The target is a response regulator from an unclassified Cyanobium.

Target sequence: MSGHQKHLSVAVVDDDPRIRELLALELADLGSTATVYASAEELLVDPQCPGFDLLLLDLVLPGIDGFKALQRLRAKGHQGQIVIISANWNLGRSQQLIAAGANDYIVKTSLLEQLPELLANLLPGLKPCPGQERALQSA
Starting binder, a 64-residue minibinder: SEEERFYRRKAPEDREALFRQMYEEARLEGEVSEEEEERLREEAARTAERWGRRFLELVLKRAQ

Computed backbone of the complex, before any changes:
């Protein structure tokens, strides 16, 4: 096992407390730290927000939804990685999210399978999938 | 354990909640046929089961 999972500070925004707890446990098992938020509003006002390595942002939220939250974060200059979690795959929506400044878009039904690779892609010098991973890292 | 019994009892509710999210999101893109609705129910059921098993695994792992 030559590679090491980098310890990341991850914000998780989902209005379902079961999902928040599952992801907090899974992220801890993967060697990272999760701070959980029930709403985008809570995240947006938290002074910790600029310090997270990764924001995992559910698309459908009460109040400010994930798309609007993404727009507000980028408009105020947030530099960190933002990944949108969606319940279903949709190519057009994924393109809209990327155009709005999301770094990636993952489907909730395969979240547990995709999460380890997502975290690995935030480590400098690791390129598990050539073409696509390089494009995502160009910013 | 008491945690295991607690989380097992929640599994059916997790299935329905996930299906409703999937359905609601699909409706944003248009009408959802009966065939697609059934597919979403089956996928939600499989996913909720995987999540429940992973959740229990993680809770038990941390207890050790």
């Amino acid at each position: 096992m030559s590679g090491h999972q980098k310890h990341l500070s991850v914000a998780v925004v989902d209005d379902d407390p079961r999902i928040r707890e599952l992801l907090a446990l899974e992220l801890a098992d993967l060697g990272s730290t999760a701070t959980v938020y029930a709403s985008a509003e809570e995240l947006l006002v938290d002074p910790q927000c600029p310090g997270f390595d990764l924001l995992l942002l559910d698309l459908v939220l009460p109040g400010i939804d994930g798309f609007k939250a993404l727009q507000r974060l980028r408009a105020k200059g947030h530099q960190g990685q933002i990944v949108i979690i969606s319940a279903n795959w949709n190519l057009g929506r994924s393109q809209q999210l990327i155009a709005a400044g999301a770094n990636d878009y993952i489907v909730k039904t395969s979240l547990l399978e995709q999460l380890p690779e997502l975290l690995a892609n935030l480590l400098p010098g690791l390129k598990p999938c050539p073409g696509q991973e390089r494009a995502l890292q160009s910013a | 354990s008491e945690e295991e019994r607690f989380y097992r009892r929640k599994a059916p509710e997790d299935r329905e909640a996930l299906f409703r999210q999937m359905y609601e999101e699909a409706r944003l893109e248009g009408e959802v046929s009966e065939e697609e609705e059934e597919r979403l129910r089956e996928e939600a059921a499989r996913t909720a089961e995987r999540w429940g098993r992973r959740f229990l695994e993680l809770v038990l792992k941390r207890a050790q």

Every structure described here is a computed model, and every effect on binding comes from a computational interface score, not from an experiment.

## Candidate 1: positions 25, 32 and 36

This candidate puts glutamine in place of Glu25, leucine in place of Val32 and valine in place of Glu36. Glu25, on the binder's first helix, packs against the target's Val60, Ser86 and Ala87. Its side chain also hydrogen-bonds to Ser86 and to the backbone of Ala87 and Asn88. Val32, in the loop between helices, and Glu36, on helix 2, have no steady target contact.

The trio is predicted to be severely damaging, and the starting design remains the running best. The model no longer places the binder with confidence, so no new contacts can be read. Glutamine lacks glutamate's charge, which may matter here, but the three edits cannot be separated.

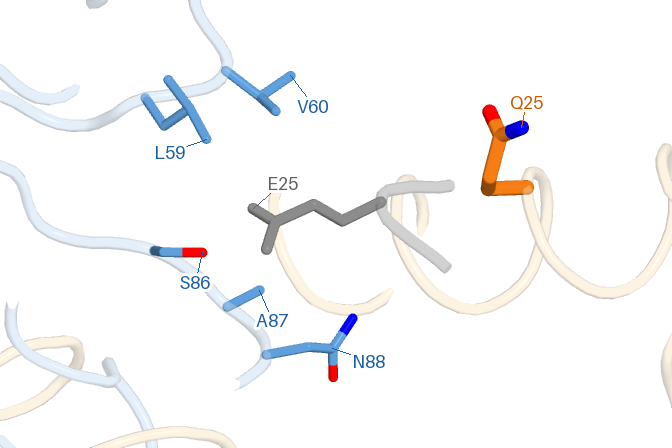
Glutamine (orange) in place of Glu25 (gray), laid onto the earlier design's pose, near the target's Val60, Ser86, Ala87 and Asn88 (blue). Each close-up shows one of several predicted models, with close polar atoms joined by dashes; the text follows the consensus of the predictions, so the two can differ.

## Candidate 2: positions 3, 25 and 49

Here glutamine in place of Glu25 returns with different companions: tyrosine in place of Glu3 on helix 1 and leucine in place of Glu49 on helix 2. Glu25 has the contacts just described; the other two residues touch nothing steadily on the target.

Again the set is predicted to be severely damaging, and nothing is carried forward. The pose is too uncertain to show what the new side chains do. Two of the edits swap charged residues for bulkier, less polar ones away from the interface, so the contacts alone do not explain the result.

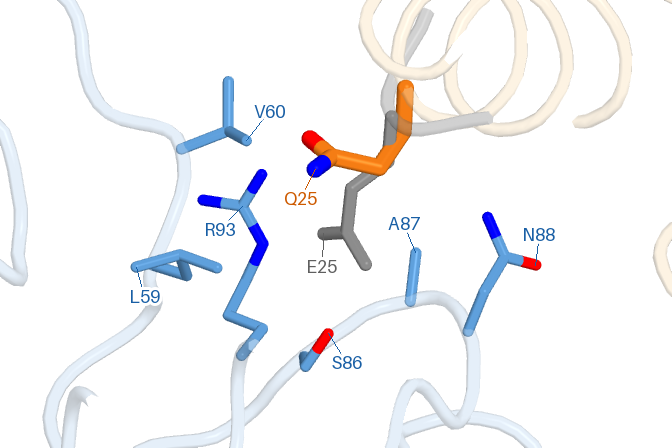
Glutamine in place of Glu25, laid onto the earlier design's pose, with the target's Val60, Ser86, Ala87, Asn88 and Arg93.

## Candidate 3: position 50

A single edit puts asparagine in place of Arg50. This helix 2 residue forms a salt bridge with the target's Glu113, and its side chain hydrogen-bonds to the backbone of Thr109.

On its own, the edit is predicted to be severely damaging, so Arg50 stays in the running best. No reliable pose emerges. The likely reason is charge: asparagine is shorter and neutral, and cannot form a salt bridge with Glu113.

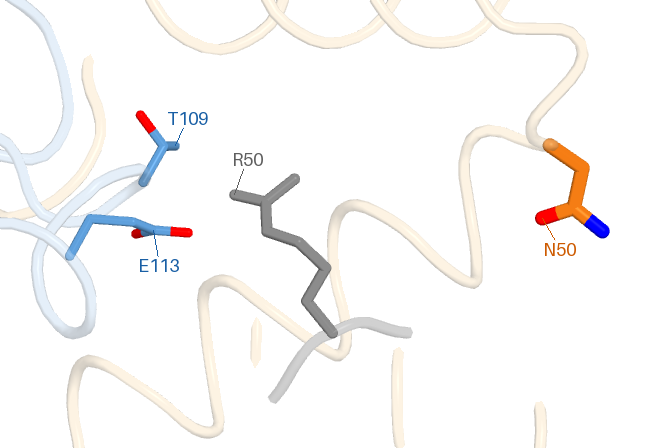
Asparagine in place of Arg50, laid onto the earlier design's pose, beside the target's Thr109 and Glu113.

## Candidate 4: positions 10, 51 and 58

Three edits change where the bulk lies: tryptophan in place of Lys10, glutamine in place of Trp51 and tryptophan in place of Leu58. Lys10, on helix 1, packs against the target's Arg18. On helix 2, Trp51 covers Ile19, Leu22, Lys108 and Leu112, while Leu58 rests against Leu25, Glu26 and Asp29.

The model predicts severe damage, and the running best is unchanged. The binder's placement becomes unreliable. Glutamine is smaller and more polar than tryptophan, so it probably covers the target's nonpolar residues less well, though the other two edits may share the blame.

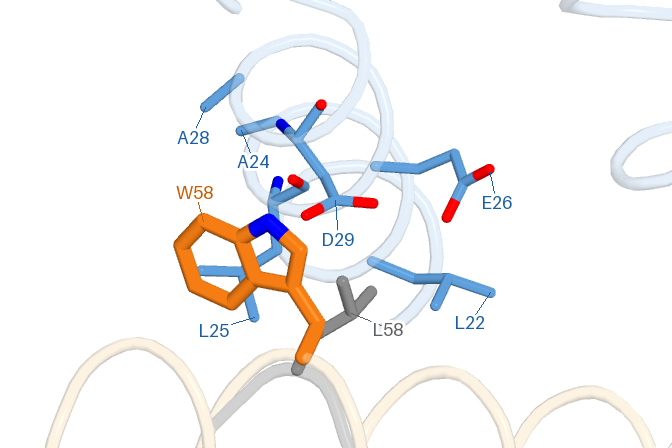
Tryptophan in place of Leu58, laid onto the earlier design's pose, near the target's Leu25, Glu26 and Asp29.

## Candidate 5: positions 24, 25 and 29

All three edits fall on helix 1: asparagine in place of Glu24, glutamine in place of Glu25 and alanine in place of Glu29. Glu24 makes only slight contact with the target's Val60, and Glu25 keeps its contacts around Ser86 to Asn88. Glu29 hydrogen-bonds to Asn90 and forms a salt bridge with Arg93.

Together they are predicted to be severely damaging, and none is kept. The model offers no trustworthy pose. Alanine has no charge with which to pair with Arg93, a plausible part of the loss.

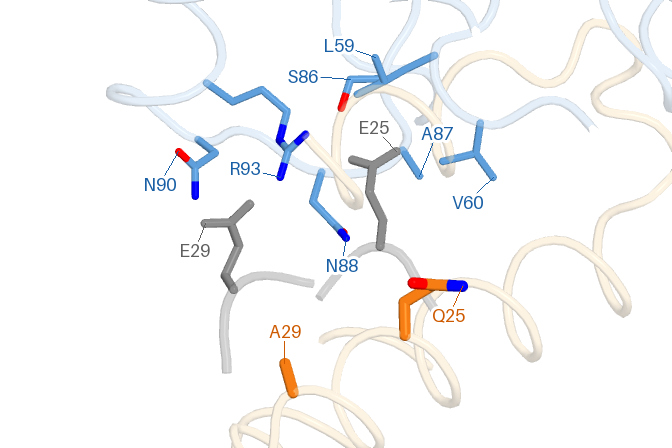
Glutamine in place of Glu25 and alanine in place of Glu29, laid onto the earlier design's pose, near the target's Ala87, Asn88, Asn90 and Arg93.

## Candidate 6: positions 25, 34 and 55

Arginine in place of Glu25 reverses a charge, proline in place of Glu34 alters a helix 2 residue without steady contact, and methionine in place of Phe55 changes a helix 2 side chain that packs on the target's Glu21, Leu22 and Leu25.

This combination, too, is predicted to be severely damaging, leaving the running best as it was. This time the pose can be read. Arg25 packs on Ala87 and Asn88 but lies close to the target's Arg93, while Met55 keeps Glu21 and Leu22 and loses Leu25. Repulsion between the two arginines probably contributes.

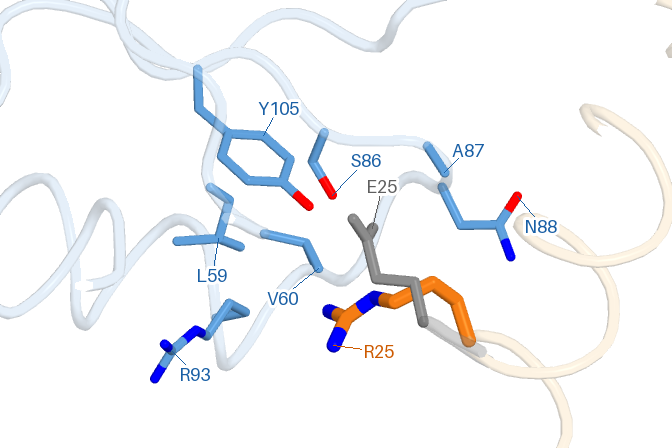
Arginine in place of Glu25, near the target's Ala87, Asn88 and Arg93.

## Candidate 7: positions 13, 21 and 54

The edits are arginine in place of Glu13, arginine in place of Gln21 and glutamine in place of Arg54. On helix 1, Glu13 makes slight contact with the target's Arg18, and Gln21 hydrogen-bonds to Lys108. On helix 2, Arg54 forms salt bridges with Glu26 and Asp29 and packs on Leu112.

The prediction is severe damage, and the running best keeps all three original residues. The pose is not dependable. Charge offers a likely reason: the edits bring positive side chains towards Arg18 and Lys108 and remove one that faced two acids.

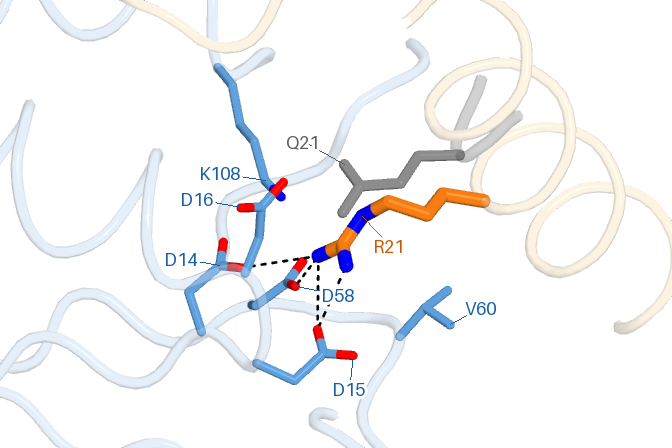
Arginine in place of Gln21, near the target's Asp14, Asp15, Asp16 and Lys108.

## Candidate 8: positions 25, 47 and 55

Methionine in place of Glu25 tests a nonpolar side chain there. Alanine in place of Thr47 trims a helix 2 residue that packs on the target's Thr109, and histidine in place of Phe55 alters the contact with Glu21, Leu22 and Leu25.

The set is predicted to be damaging, though less drastically than those before it, and it is not carried forward. Met25 packs on Leu59 and Asn88, Ala47 still reaches Thr109, and His55 loses Leu25. Elsewhere, the binder's Glu29 loses its salt bridge with Arg93. Methionine's side chain cannot replace glutamate's hydrogen bonds, which may be part of the cost.

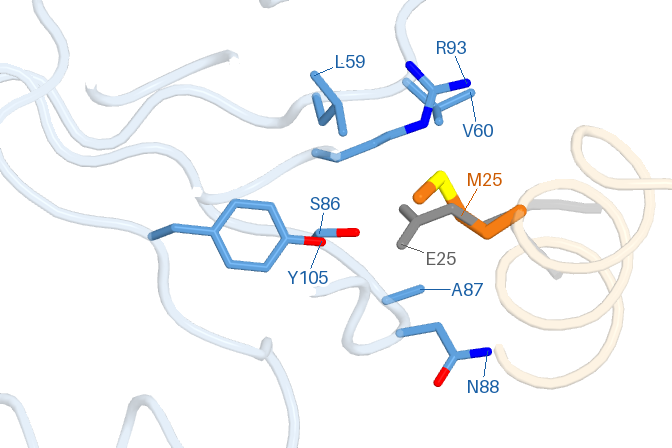
Methionine in place of Glu25, near the target's Leu59, Ser86, Ala87 and Asn88.

## Candidate 9: positions 14, 24 and 59

These are milder swaps: glutamate in place of Asp14, glutamine in place of Glu24 and threonine in place of Val59. Asp14, on helix 1, packs on the target's Arg18 and forms a salt bridge with it. Glu24 makes slight contact with Val60, as does Val59, on helix 2, with Leu25.

Mild or not, they are predicted to be severely damaging together, and the running best stands. Glu14 keeps both contacts with Arg18, Gln24 loses its slight touch and Thr59 keeps its own. Other binder residues lose hydrogen bonds: Gln21 to Lys108, Met22 through its backbone to Asn88, and Glu25 to Ser86. Some packing is gained, and the contacts do not fully explain so large a drop.

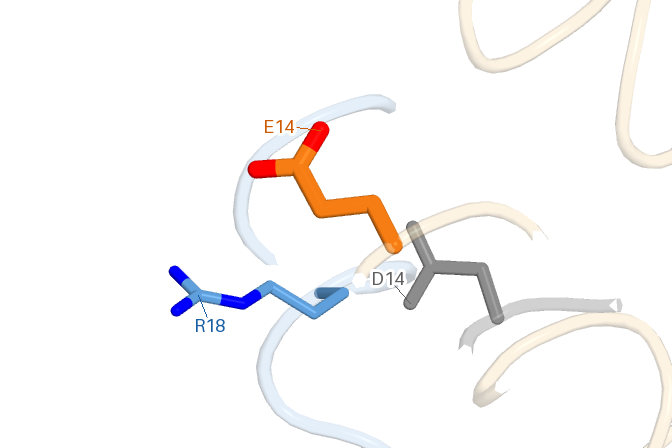
Glutamate in place of Asp14, beside the target's Arg18.

## Candidate 10: position 21

Asparagine in place of Gln21 is the only edit. Gln21, on helix 1, hydrogen-bonds to the target's Lys108.

The shorter side chain is predicted to be advantageous, and this candidate becomes the running best. Asn21 keeps the bond to Lys108, adds one to the target's Asp16, and packs on Asp16 and Ile19. The extra polar contact is a plausible reason. The new pose has costs, however: Glu25 now lies near the target's acidic Asp14 and Asp15, and some hydrogen bonds around Ser86 to Asn88 are lost.

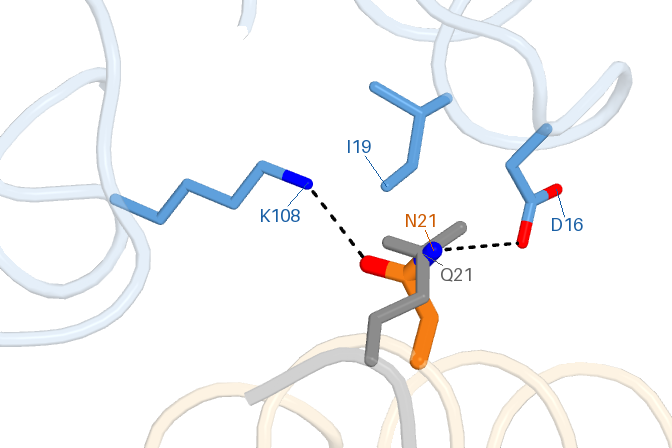
Asparagine in place of Gln21, with the old binder laid onto the new pose, near the target's Asp16, Ile19 and Lys108.

## Candidate 11: positions 21, 25 and 40

Glutamine returns in place of Asn21, joined by glutamine in place of Glu25 and alanine in place of Leu40. Asn21 has the contacts just gained. Glu25 now forms a salt bridge with the target's Lys108 and packs on Val60, but sits near Asp14, Asp15 and Asp58. Leu40, on helix 2, packs on Asn88.

The outcome is predicted to be severely damaging, so Asn21, Glu25 and Leu40 remain. No firm pose is found. Alanine is much smaller than leucine and may leave Asn88 poorly covered, but that edit was not tested alone.

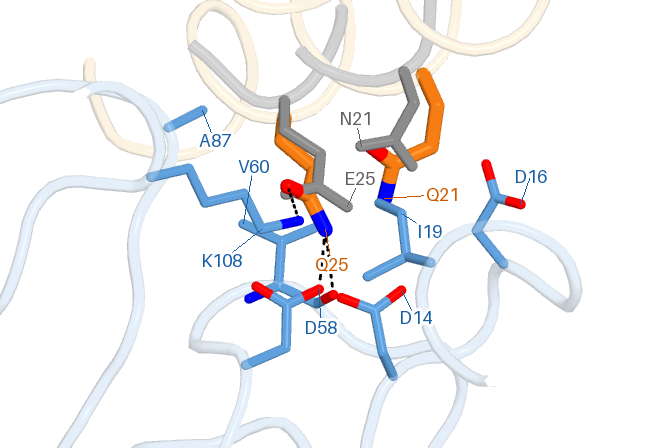
Glutamine in place of Asn21 and of Glu25, near the target's Asp14, Asp16, Asp58 and Lys108.

## Candidate 12: positions 14, 29 and 43

This candidate has glutamine in place of Asp14, alanine in place of Glu29 and threonine in place of Glu43. In the running best, Asp14 packs on the target's Arg18, and Glu43, on helix 2, packs on Thr109. Glu29 packs on Leu59, Val60, Ser86 and Ala87, and its side chain hydrogen-bonds to the backbone of Ala87 and Asn88.

Severe damage is predicted, and the running best does not change. The binder's position cannot be trusted. Alanine's small nonpolar side chain cannot make Glu29's hydrogen bonds, one likely factor among three edits.

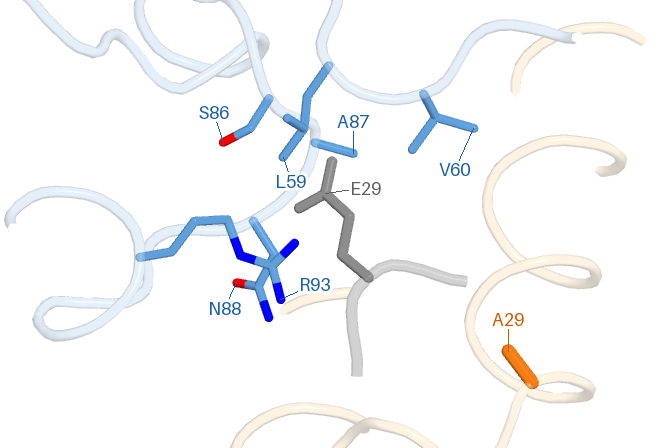
Alanine in place of Glu29, laid onto the earlier design's pose, near the target's Val60, Ser86, Ala87 and Asn88.

## Candidate 13: positions 25, 29 and 58

Aspartate in place of Glu25 keeps the charge on a shorter side chain, methionine in place of Glu29 removes one, and phenylalanine in place of Leu58 adds an aromatic ring. Glu25 and Glu29 have the contacts described for the last two candidates; Leu58 packs on the target's Leu25, Glu26 and Asp29.

These edits are predicted to be severely damaging as a group, and none is retained. The pose is again unresolved. Methionine cannot supply the side-chain hydrogen bonds of Glu29, which may help explain the loss.

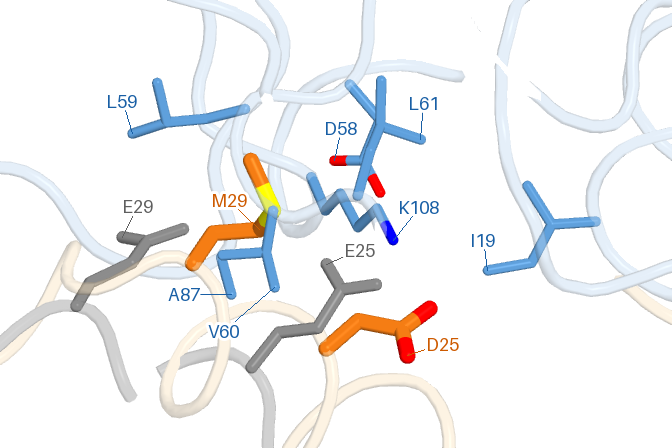
Aspartate in place of Glu25 and methionine in place of Glu29, laid onto the earlier design's pose, near the target's Asp58, Val60, Ala87 and Lys108.

## Candidate 14: positions 25, 54 and 55

Three polar, uncharged side chains enter: asparagine in place of Glu25, glutamine in place of Arg54 and glutamine in place of Phe55. Glu25 pairs with the target's Lys108 amid nearby acids, Arg54 pairs with Glu26 and Asp29, and Phe55 packs on Glu21, Leu22 and Leu25.

The computed effect is severely damaging, and the running best survives intact. No convincing placement remains. Glutamine at 54 cannot form salt bridges with the two acids, a probable contributor.

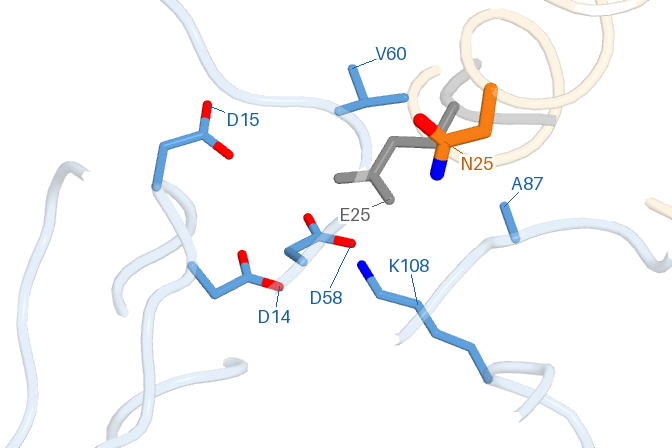
Asparagine in place of Glu25, laid onto the earlier design's pose, near the target's Asp14, Asp15, Asp58 and Lys108.

## Candidate 15: positions 14, 21 and 25

Phenylalanine in place of Asp14 accompanies glutamine in place of Asn21 and glutamine in place of Glu25. Asp14 packs on the target's Arg18. Asn21 contacts Asp16, Ile19 and Lys108, and Glu25 still sits between Lys108 and the acids.

Together the edits are predicted to be strongly advantageous, and all three enter the running best. Phe14 packs on Arg18 and Leu22. Gln21 hydrogen-bonds to the target's Asp14, Asp15 and Lys108, while Gln25 packs on Val60 and Asn88 and its side chain hydrogen-bonds to the backbone of Ala87 and Asn88. The larger nonpolar surface of Phe14 may help, but the credit cannot be divided.

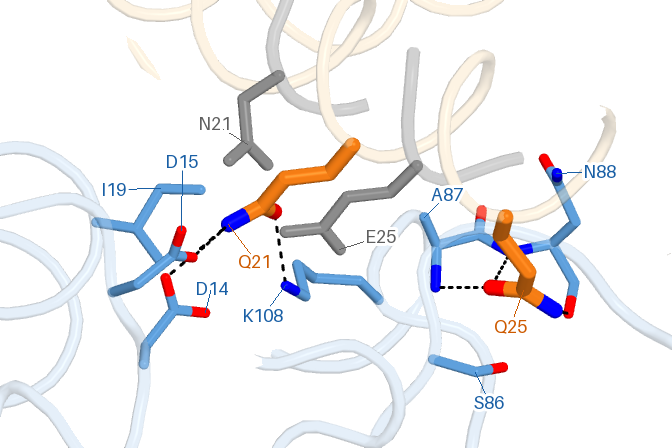
Glutamine in place of Asn21 and of Glu25, near the target's Asp14, Asp15, Ala87, Asn88 and Lys108.

## Candidate 16: positions 12, 31 and 43

The edits are alanine in place of Pro12, arginine in place of Glu31 and glutamine in place of Glu43. Pro12, on helix 1, and Glu31, in the loop, have no steady contact. Glu43 packs on the target's Thr109.

As a set they are predicted to be advantageous, and all three are carried forward. Ala12 still touches nothing steadily, Arg31 makes slight contact with Asn90, and Gln43 keeps its packing on Thr109. Leu18 of the binder also gains packing on Lys108. These small changes do not clearly explain the gain.

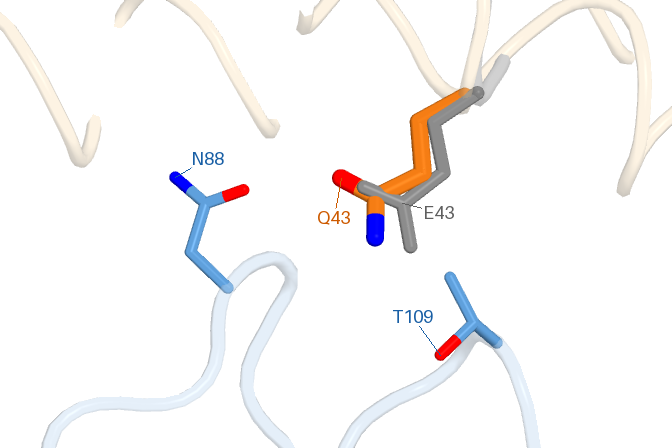
Glutamine in place of Glu43, near the target's Asn88 and Thr109.

## Candidate 17: positions 17, 31 and 58

Threonine in place of Ala17, tyrosine in place of Arg31 and methionine in place of Leu58 make up this candidate. Ala17, on helix 1, packs on the target's Asp16 and Ile19. Arg31 has its slight contact with Asn90, and Leu58 packs on Leu25, Glu26 and Asp29.

The group is predicted to be severely damaging, so the running best keeps Ala17, Arg31 and Leu58. Without a confident pose, the contacts give no clear reason, especially as methionine is also nonpolar.

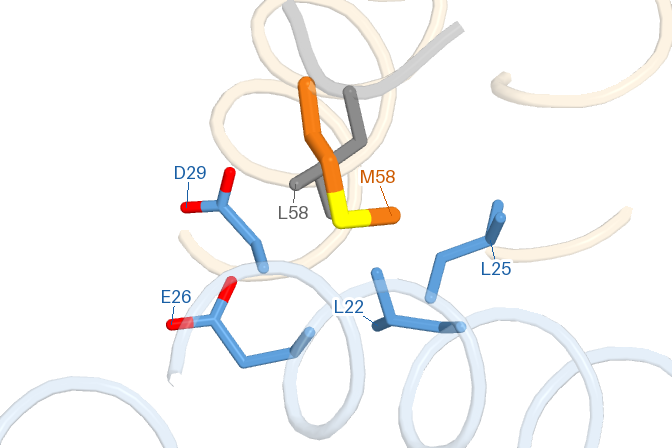
Methionine in place of Leu58, laid onto the earlier design's pose, near the target's Leu22, Leu25, Glu26 and Asp29.

## Candidate 18: position 25

One edit restores the starting residue: glutamate in place of Gln25. Gln25 packs on the target's Val60 and Asn88, and its side chain hydrogen-bonds to the backbone of Ala87 and Asn88.

The change is predicted to be tolerated, with essentially no effect, and the running best keeps glutamine. Glu25 packs on Val60, Ser86 and Ala87 and keeps both hydrogen bonds, while the binder's Glu24 loses its packing on Val60. The two side chains are similar in size and both polar, which probably explains the near tie.

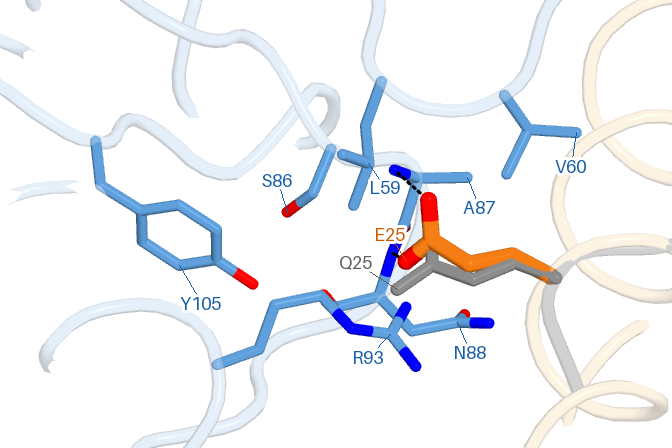
Glutamate in place of Gln25, near the target's Val60, Ser86, Ala87 and Asn88.

## The overall best

The best design is the one reached at candidate 16, predicted to be far better than the start. It differs by alanine at 12, phenylalanine at 14, glutamine at 25, arginine at 31 and glutamine at 43; position 21 is back to its original glutamine.

Final binder sequence: SEEERFYRRKAAEFREALFRQMYEQARLEGRVSEEEEERLREQAARTAERWGRRFLELVLKRAQ

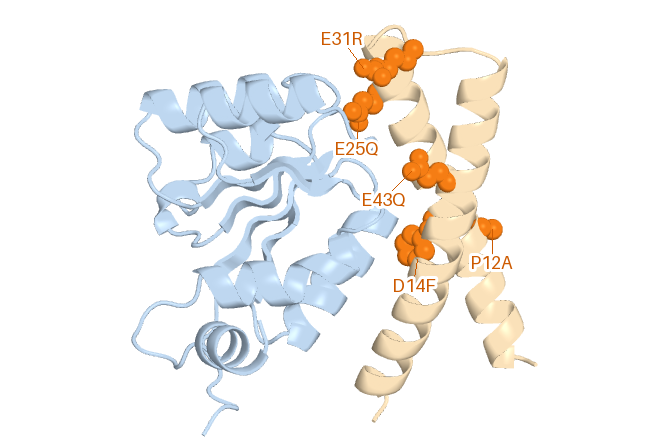
The whole final complex, with the target in pale blue, the binder in pale orange and the side chains that differ from the start as orange spheres.

## What this target wants from a binder

The predictions favor a binder whose second helix combines positive charge with nonpolar bulk. The clearest lesson is Arg50, which faces the target's Glu113 and Thr109: replacing it alone with asparagine is predicted to be severely damaging. Arg54 and Lys61 meet acidic Glu26 and Asp29. Losing Arg54's charge appears only in damaging groups, and Lys61 was never varied. Trp51, Phe55 and Leu58 cover the target's Ile19, Leu22, Leu25 and Leu112. Every replacement tried there belongs to a damaging group, so keeping them is prudent rather than proven.

On the first helix, position 21 suits a small polar side chain near Lys108 and the target's aspartates. Asparagine helps in one setting and glutamine serves in the best design, whereas arginine appears only in a damaging group. Phenylalanine at 14 belongs to the most helpful group, packing on Arg18 and Leu22, but its own share is unknown. At 25, glutamine and glutamate are interchangeable in the final design; arginine, methionine, aspartate and asparagine appear only in damaging combinations. Glu29 is best kept polar, since alanine and methionine fared badly there, always in company.

What to avoid, then, is placing positive charge near Arg18, Arg93 or Lys108, removing it opposite Glu26, Asp29 or Glu113, and thinning the nonpolar cover on helix 2. Context matters too: the same glutamine at 25 appears in both failing and succeeding groups, so an edit is best judged alone, in the design that will carry it.